# Nanobody design against molybdopterin-guanine dinucleotide biosynthesis protein B

The target's N-terminal methionine was the landmark of this site, lying in a loop just ahead of a β-strand, with a helix and further loops nearby. The target was molybdopterin-guanine dinucleotide biosynthesis protein B from Alphaproteobacteria, possibly a single domain of it, and the binder was a 118-residue nanobody (VHH). All structures and binding outcomes here came from computational prediction, and none was measured.

Target sequence: MKIIGVVGWKNSGKTTLIEKLINEFNNRSLTVSTIKHSHHNFSVDKHGSDSFRHFNAGTKETILTSEKKWVKFSRQSGDSKVNLPYLITQITPVDIVIVEGFKDSDHTKVEVVDSLSERKPLYETDRTICGLIINQQKIQNSALPQFERDDVKKICDFIEEKIGII

Starting nanobody: QVQLVESGGGLVQPGGSLRLSCAASGFTFSKYLMNWYRQVPGQGLEWVTSILYEGYTNYADSVKGRFTVSRDNPKSTVSLQMNSLKPEDTGVYYCMAWSMGPFSAEHWGQGTQVTVSS

Backbone model:
Amino acid sequence: MKIIGVVGWKNSGKTTLIEKLINEFNNRSLTVSTIKHSHHNFSVDKHGSDSFRHFNAGTKETILTSEKKWVKFSRQSGDSKVNLPYLITQITPVDIVIVEGFKDSDHTKVEVVDSLSERKPLYETDRTICGLIINQQKIQNSALPQFERDDVKKICDFIEEKIGII
Amino acid sequence: QVQLVESGGGLVQPGGSLRLSCAASGFTFSKYLMNWYRQVPGQGLEWVTSILYEGYTNYADSVKGRFTVSRDNPKSTVSLQMNSLKPEDTGVYYCMAWSMGPFSAEHWGQGTQVTVSS
Repeated sequence: MKIIGVVGWKNSGKTTLIEKLINEFNNRSLTVSTIKHSHHNFSVDKHGSDSFRHFNAGTKETILTSEKKWVKFSRQSGDSKVNLPYLITQITPVDIVIVEGFKDSDHTKVEVVDSLSERKPLYETDRTICGLIINQQKIQNSALPQFERDDVKKICDFIEEKIGII
Repeated sequence: QVQLVESGGGLVQPGGSLRLSCAASGFTFSKYLMNWYRQVPGQGLEWVTSILYEGYTNYADSVKGRFTVSRDNPKSTVSLQMNSLKPEDTGVYYCMAWSMGPFSAEHWGQGTQVTVSS
């Protein structure tokens, strides 16, 4: 099982890139799972559903299951440190785990660079970033490999080589 | 330099128990997620269980409730207690050490044979 991070500032296009990467890796017959860190309050349950109401009433865990899939909503309540190693332990092994966010963890990452952002790019201070995903304009002050966002096949080739997929 | 050595395999009757051991050397044991895999005859490599440094575990559905993984970090060992063994559990059991980063790494043992037969 191999790991690649996808990082970048808010609205940089990380999620769109990750969707395309998942599709391309699946086309290569590689199994893929994802882990996403969110700094914001989030809900993946339908607002006002029965399970939404169960969880908001204060359950420690709520399980929603159907014929094809299931989900567990688990409340963080202080006893375990939820970090990337822990979350990886909770995944059934696959060929590739794509990690969106967790920019402070030491796994190898690519950065989606937004040329319109006034925020300092992460690659300037984060040595775990091994490649840049750009939109039309090459970054002049970096020696890192750079790839156009739409060149998904080349990005996947680079990732497989970098993380050592045989 | 890196070594993983499995032991404790053997022949056992259905419903019996075995305890496998994996001795690790040549790396920082506390940085590794420890795993058991098995090669079942006529099938591919199958994940069995994982254990993180802090003791968090995960199990394949086929072994949950019957198998228990543990680790002794000071001794750099991982153990797999296998109870209520079935003929379907027959295979070569491999210890595997996995680390996340900066590049994920895998270290494999040579395996130990488990045979469940009457």

Numbering runs sequentially along each chain rather than following an antibody scheme. Changes were made only to the binder, and each step was compared with the template, meaning the best design up to that point.

In the starting model, the binder's CDR3 met the target's N-terminus (M1, K2, I3) and the loop around H107 and T108. Its CDR1 and CDR2 rested on the target helix bearing P85, Y86 and T89, while framework W47 covered the target's T92 and P93.

## CDR3 and the target's N-terminus

Step 1 combined T57Y and E106D, and was inferior by the score. The binder's E106 had hydrogen-bonded to the backbone of target M1, whereas the shorter aspartate only grazed target K2. Binder W98 also stopped packing against M1, and position 57 remained marginal. Aspartate may have lacked the reach, although the two changes were not separated.

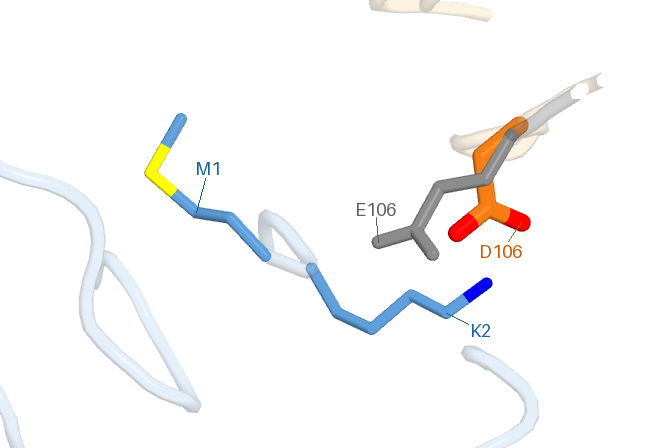
E106D beside target M1 and K2, with the old side chain in gray, the new one in orange and target residues in blue. Throughout, dashed lines are the polar contacts of just the one model drawn; the text counts only contacts that most of the models share.

Step 2 paired T57Y with F103G and was predicted to impair binding severely. The binder's F103 had rested against target T108 and K162, contacts that glycine has no side chain to make. The variant could not be placed with confidence, so any link to the missing ring remained an inference.

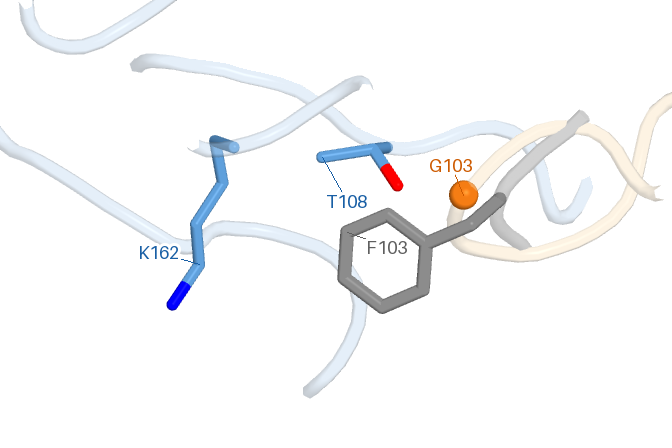
F103G with target T108 and K162.

With P102V, F103I and S104A in step 3, the modelled interface deteriorated sharply. In the template, the backbone of binder P102 hydrogen-bonded to target T108, and binder S104 lay against target K2. Replacing three consecutive residues may have reshaped the loop, but no reliable pose emerged to show how.

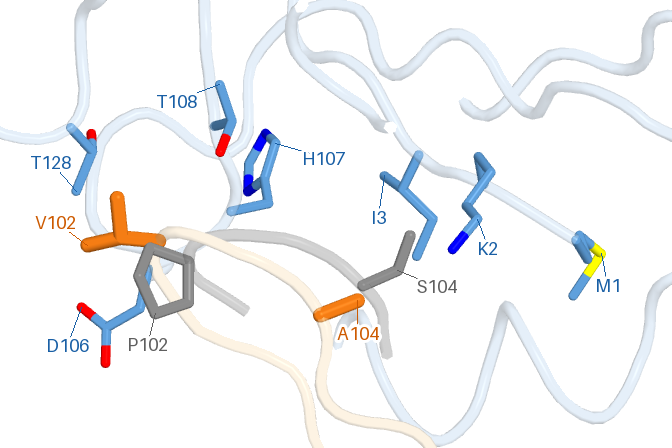
P102V and S104A near target K2, I3, H107 and T108.

Step 4, W98H with F103G, was expected to be a much weaker binder. The binder's W98 had both hydrogen-bonded to the backbone of target M1 and packed against target M1, I3 and I88. Histidine can donate a similar bond but offers far less nonpolar surface. With both large aromatic rings gone, the model found no dependable arrangement.

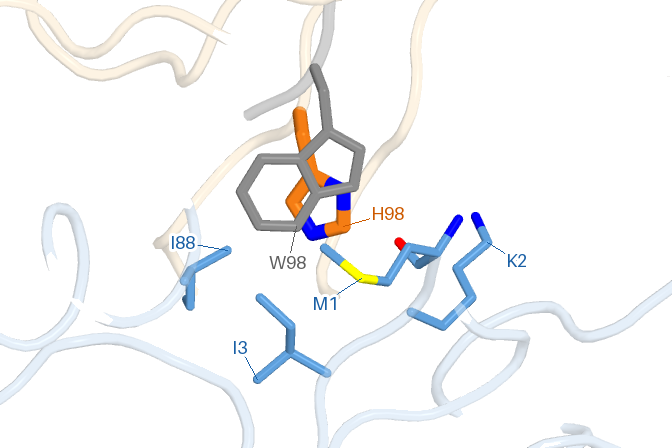
W98H with target M1, K2, I3 and I88.

## The helix face and the CDR3 loop

In step 5, L52Y, Y56F and P102A were predicted to be highly damaging. Binder L52 had sat on target P85 and Y86, with binder Y56 also against Y86. A tyrosine at 52 might have crowded the helix, and alanine would have loosened the CDR3 turn beside target T108. The variant's position was too uncertain to distinguish these possibilities.

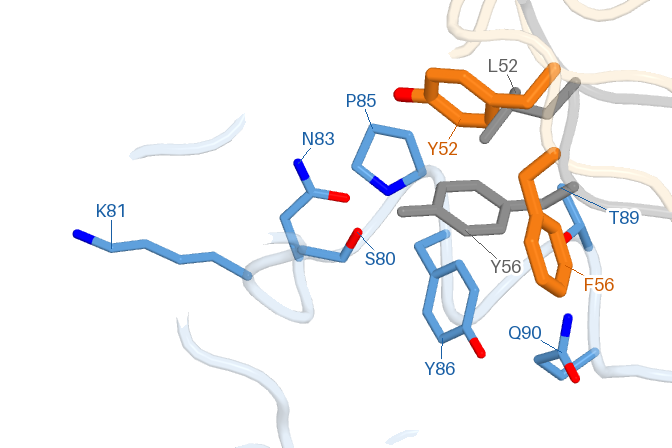
L52Y and Y56F near target P85, Y86, T89 and Q90.

Y56H and W98I, in step 6, proved far inferior by the score and gave no trustworthy complex. Histidine offered a smaller, more polar ring to target Y86. Isoleucine kept position 98 hydrophobic, but had neither tryptophan's breadth nor a side-chain donor for the backbone of target M1.

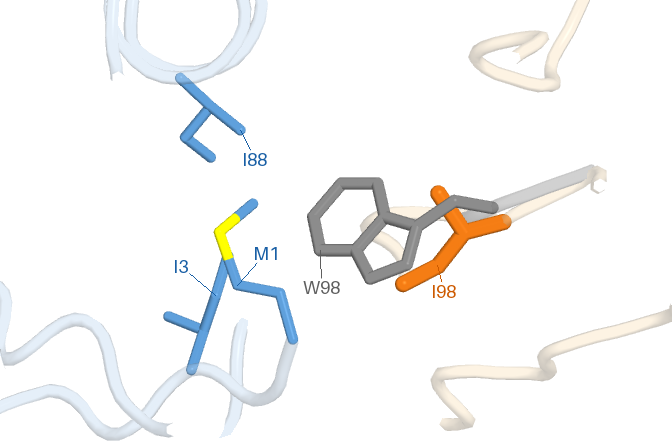
W98I, with the variant laid onto the earlier design's pose, beside target M1, I3 and I88.

Step 7 introduced P102N, F103G and S104G, and the modelled interface improved. The binder's N102 gave up the proline's hydrogen bonding to target T108 and made only glancing contact. Instead, the backbone of binder G103 bonded to T108 and to the backbone of target I3, while that of binder G104 bonded to target K2. Binder M100 gained target P85 and D106 and let go of I88.

A more flexible loop seemed able to lay its main chain against the target's strand. F103G had also appeared in steps 2 and 4, so its effect probably depended on the changes accompanying it. All three changes entered the template.

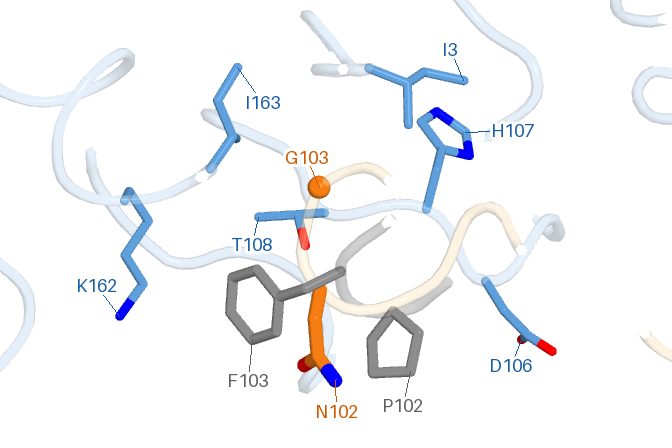
F103G and P102N near target I3, H107, T108, K162 and I163.

Step 8 added Y56V and G101N, giving a design expected to be a stronger binder still. Where the binder's tyrosine had packed against target Y86, the compact, branched valine met both Y86 and T89. Binder position 101 only brushed target D106 before and after. The contacts pointed to valine as the likelier contributor, though it was not tried alone. Both changes were carried into the template.

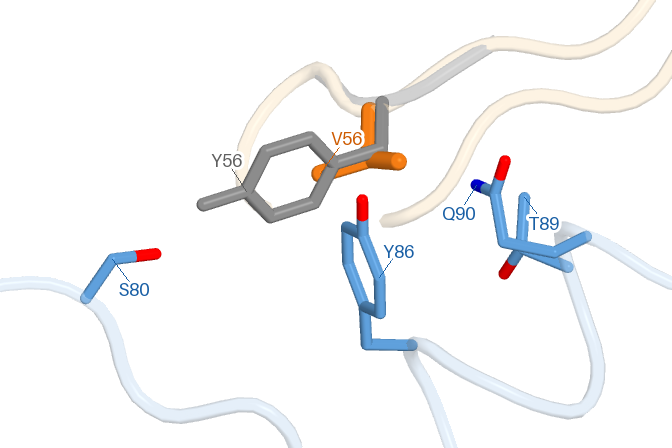
Y56V with target S80, Y86, T89 and Q90.

## The strand edge and its hydrophobic neighbors

In step 9, N102V, G103Q and E106I were predicted to impair binding greatly, and the binder no longer had a well-defined pose. Glutamine put a side chain where binder G103 had approached target I3 and T108 through its backbone. Isoleucine could not reproduce the hydrogen bond from binder E106 to target M1, and valine added bulk at the lightly engaged position 102.

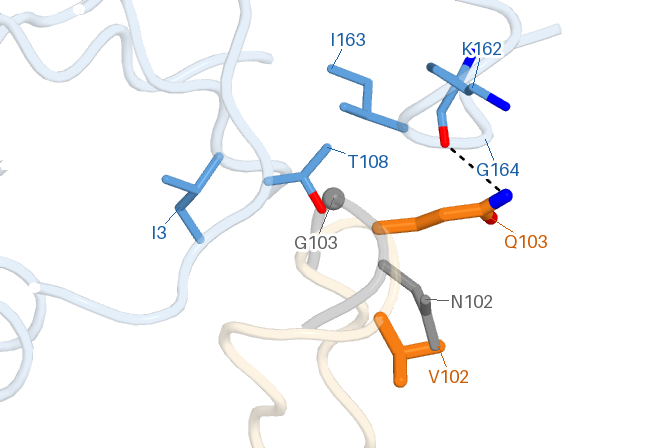
G103Q and N102V near target I3, T108, K162 and I163.

L52I and G103D made step 10 far inferior by the score. The binder's D103 lost the glycine's hydrogen bonds to target I3 and T108, merely skimming T108 and I163. Binder M100 slipped from target D106 back to I88. Binder I52 kept target P85 and added T89, so the lost backbone bonding looked the more likely cause.

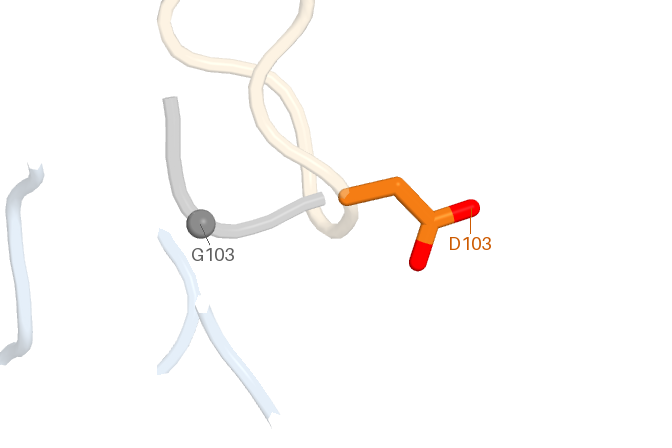
G103D, with the old binder laid onto the new pose and no target residue close enough to be drawn.

Step 11, M100L with G104T, was expected to bind much more weakly. The binder's M100 had reached among target I3, L84, P85, D106 and H107, an irregular surface that may suit a flexible, unbranched chain better than leucine. Threonine would also have restricted the backbone that bonded to target K2. No credible pose was available to check either idea.

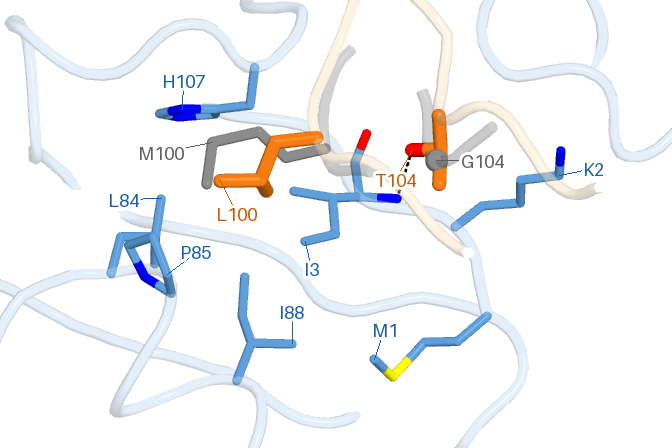
M100L and G104T near target K2, I3, L84, P85 and H107.

Step 12 coupled M100L with N58I, and the modelled interface deteriorated so far that the binder's placement became unreliable. The amide of binder N58 had hydrogen-bonded to the backbone of target T89 and Q90 at the end of the helix, which isoleucine's side chain cannot do. Leucine at 100 had again accompanied a large loss, but its own share was unknown.

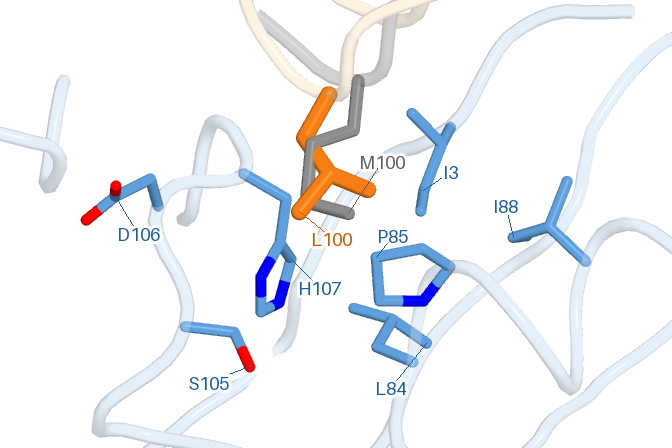
M100L with target I3, L84, P85, I88, D106 and H107.

For step 13, M100G, N102E and G104S were predicted to be very damaging. Glycine removed the binder's side chain from between target I3, L84 and H107, glutamate brought a charge near target T108 and I163, and serine stiffened position 104. The emptied hydrophobic contact was a plausible cause, though the complex could not be modelled with confidence.

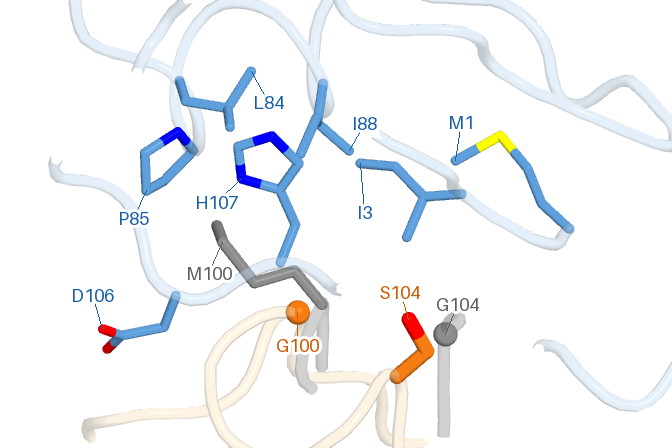
M100G and G104S, with the variant laid onto the earlier design's pose, near target I3, L84, P85 and H107.

## The helix end and the flanks of CDR3

Step 14 altered CDR2 with L52I, T57P and N58H, and was expected to be a far weaker binder. Binder H58 kept the packing and backbone bond at target T89 but lost the bond to Q90. Binder I52 moved from target P85 to Y86, and P57 made no lasting contact. Farther away, binder W47 lost target T92 and binder W98 lost its packing on target M1, suggesting that the whole nanobody had shifted.

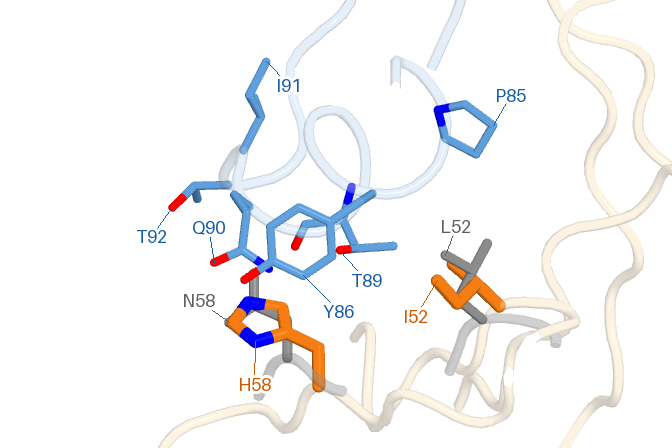
N58H and L52I near target P85, Y86, T89, Q90 and T92.

L33I, M100I and G103F, in step 15, were predicted to impair binding. The binder's F103 kept the backbone bond to target I3 and packed against target I4, T108, C130, K162 and I163, but lost the hydrogen bond to T108. Binder I100 picked up target I88 while losing I3 and P85. Binder I33 moved from target T89 to I88, N58 stopped packing on T89, and L52 gained target Y86. The ring evidently fitted, but its added contacts did not appear to offset the losses.

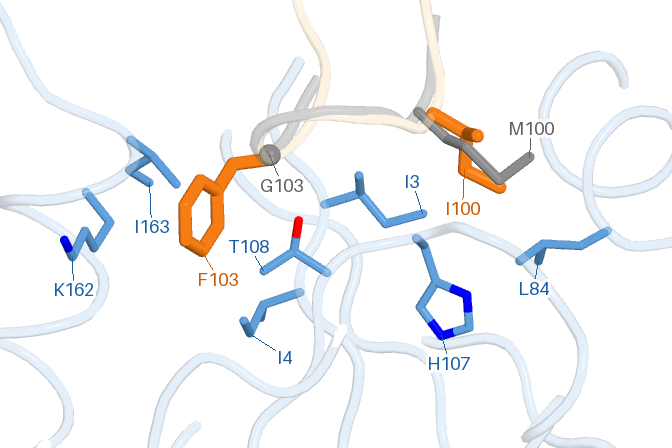
M100I and G103F near target I3, I4, L84, T108, K162 and I163.

Step 16 brought V56L, N58S and G104V, and was much inferior by the score, with no settled pose. Leucine was longer than the valine that had fitted against target Y86 and T89, while serine had less reach than asparagine toward the backbone of target T89 and Q90. Valine at 104 would have constrained the binder's main chain beside target K2.

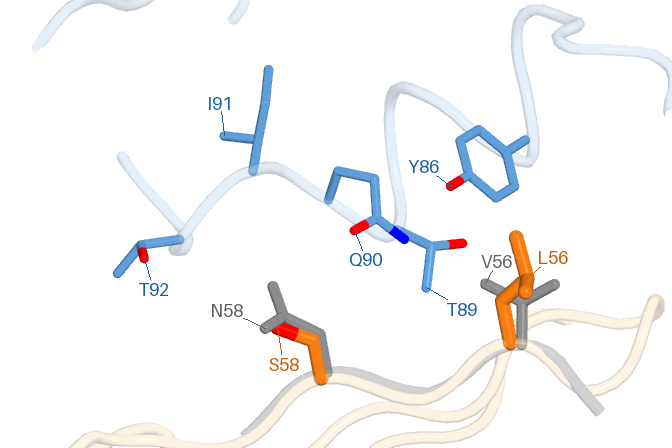
N58S and V56L, with the variant laid onto the earlier design's pose, near target Y86, T89 and Q90.

With N101H and G104I in step 17, the modelled interface deteriorated badly and its geometry became uncertain. Binder N101 had hardly engaged target D106, whereas G104 had supplied a backbone bond to target K2. That made the bulky, β-branched isoleucine the more natural suspect, although histidine could also have altered the loop.

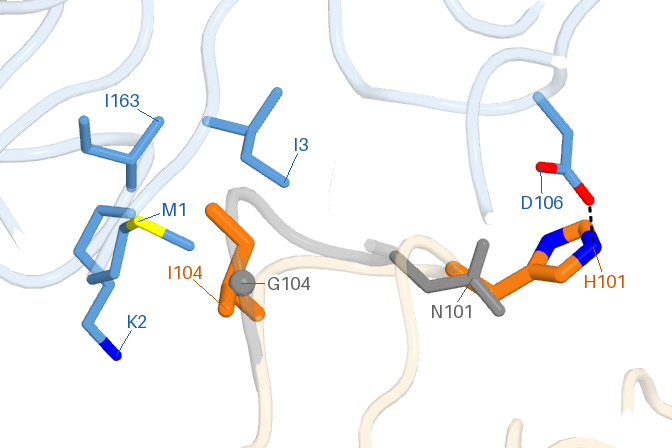
G104I and N101H near target M1, K2, I3 and D106.

Step 18, comprising L33V, N102G and G104P, was predicted to weaken binding greatly and yielded no convincing complex. Valine shortened the binder's reach toward target T89, and glycine loosened position 102. Proline locked the backbone at 104 and removed its amide hydrogen, a poor match for a residue that had met target K2 through its main chain.

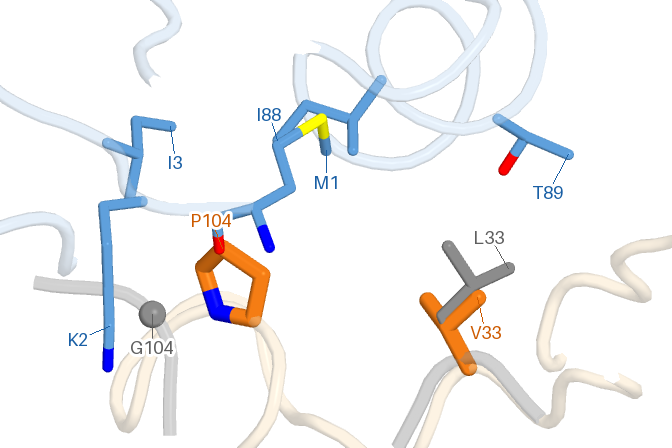
G104P and L33V, with the variant laid onto the earlier design's pose, near target M1, K2, I3 and T89.

## The interface as a whole

The best design was the template from step 8, carrying Y56V, G101N, P102N, F103G and S104G. It was expected to be a much stronger binder than the starting nanobody, and its interface was predicted with moderate confidence.

Final nanobody: QVQLVESGGGLVQPGGSLRLSCAASGFTFSKYLMNWYRQVPGQGLEWVTSILYEGVTNYADSVKGRFTVSRDNPKSTVSLQMNSLKPEDTGVYYCMAWSMNNGGAEHWGQGTQVTVSS

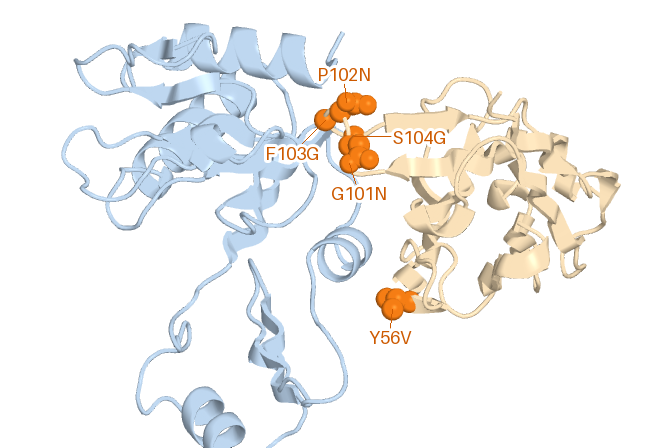
The whole final complex, with the target in pale blue, the binder in pale orange and side chains that differ from the start as orange spheres.

Along the target's K2, I3 and T108, the predictions favored backbone hydrogen bonding from a flexible CDR3, with glycines at binder positions 103 and 104 following N102. Every later replacement of either glycine belonged to an inferior design. Around target M1, I3, L84 and I88, they favored a broad aromatic donor at binder 98 and a long, pliable hydrophobic chain at 100, with E106 reaching the M1 backbone.

On the target's helix, the predictions favored modest aliphatic side chains at binder L33, L52 and V56 against P85, Y86 and T89. Binder N58 supplied an amide for the backbone at the helix end, and W47 covered the target loop beyond it.

The predictions disfavored designs that shrank W98, branched or removed the side chain of M100, shortened E106, replaced N58, or put a branched residue or proline at 104. Because every step combined changes, these preferences were better supported as a set than at any single position.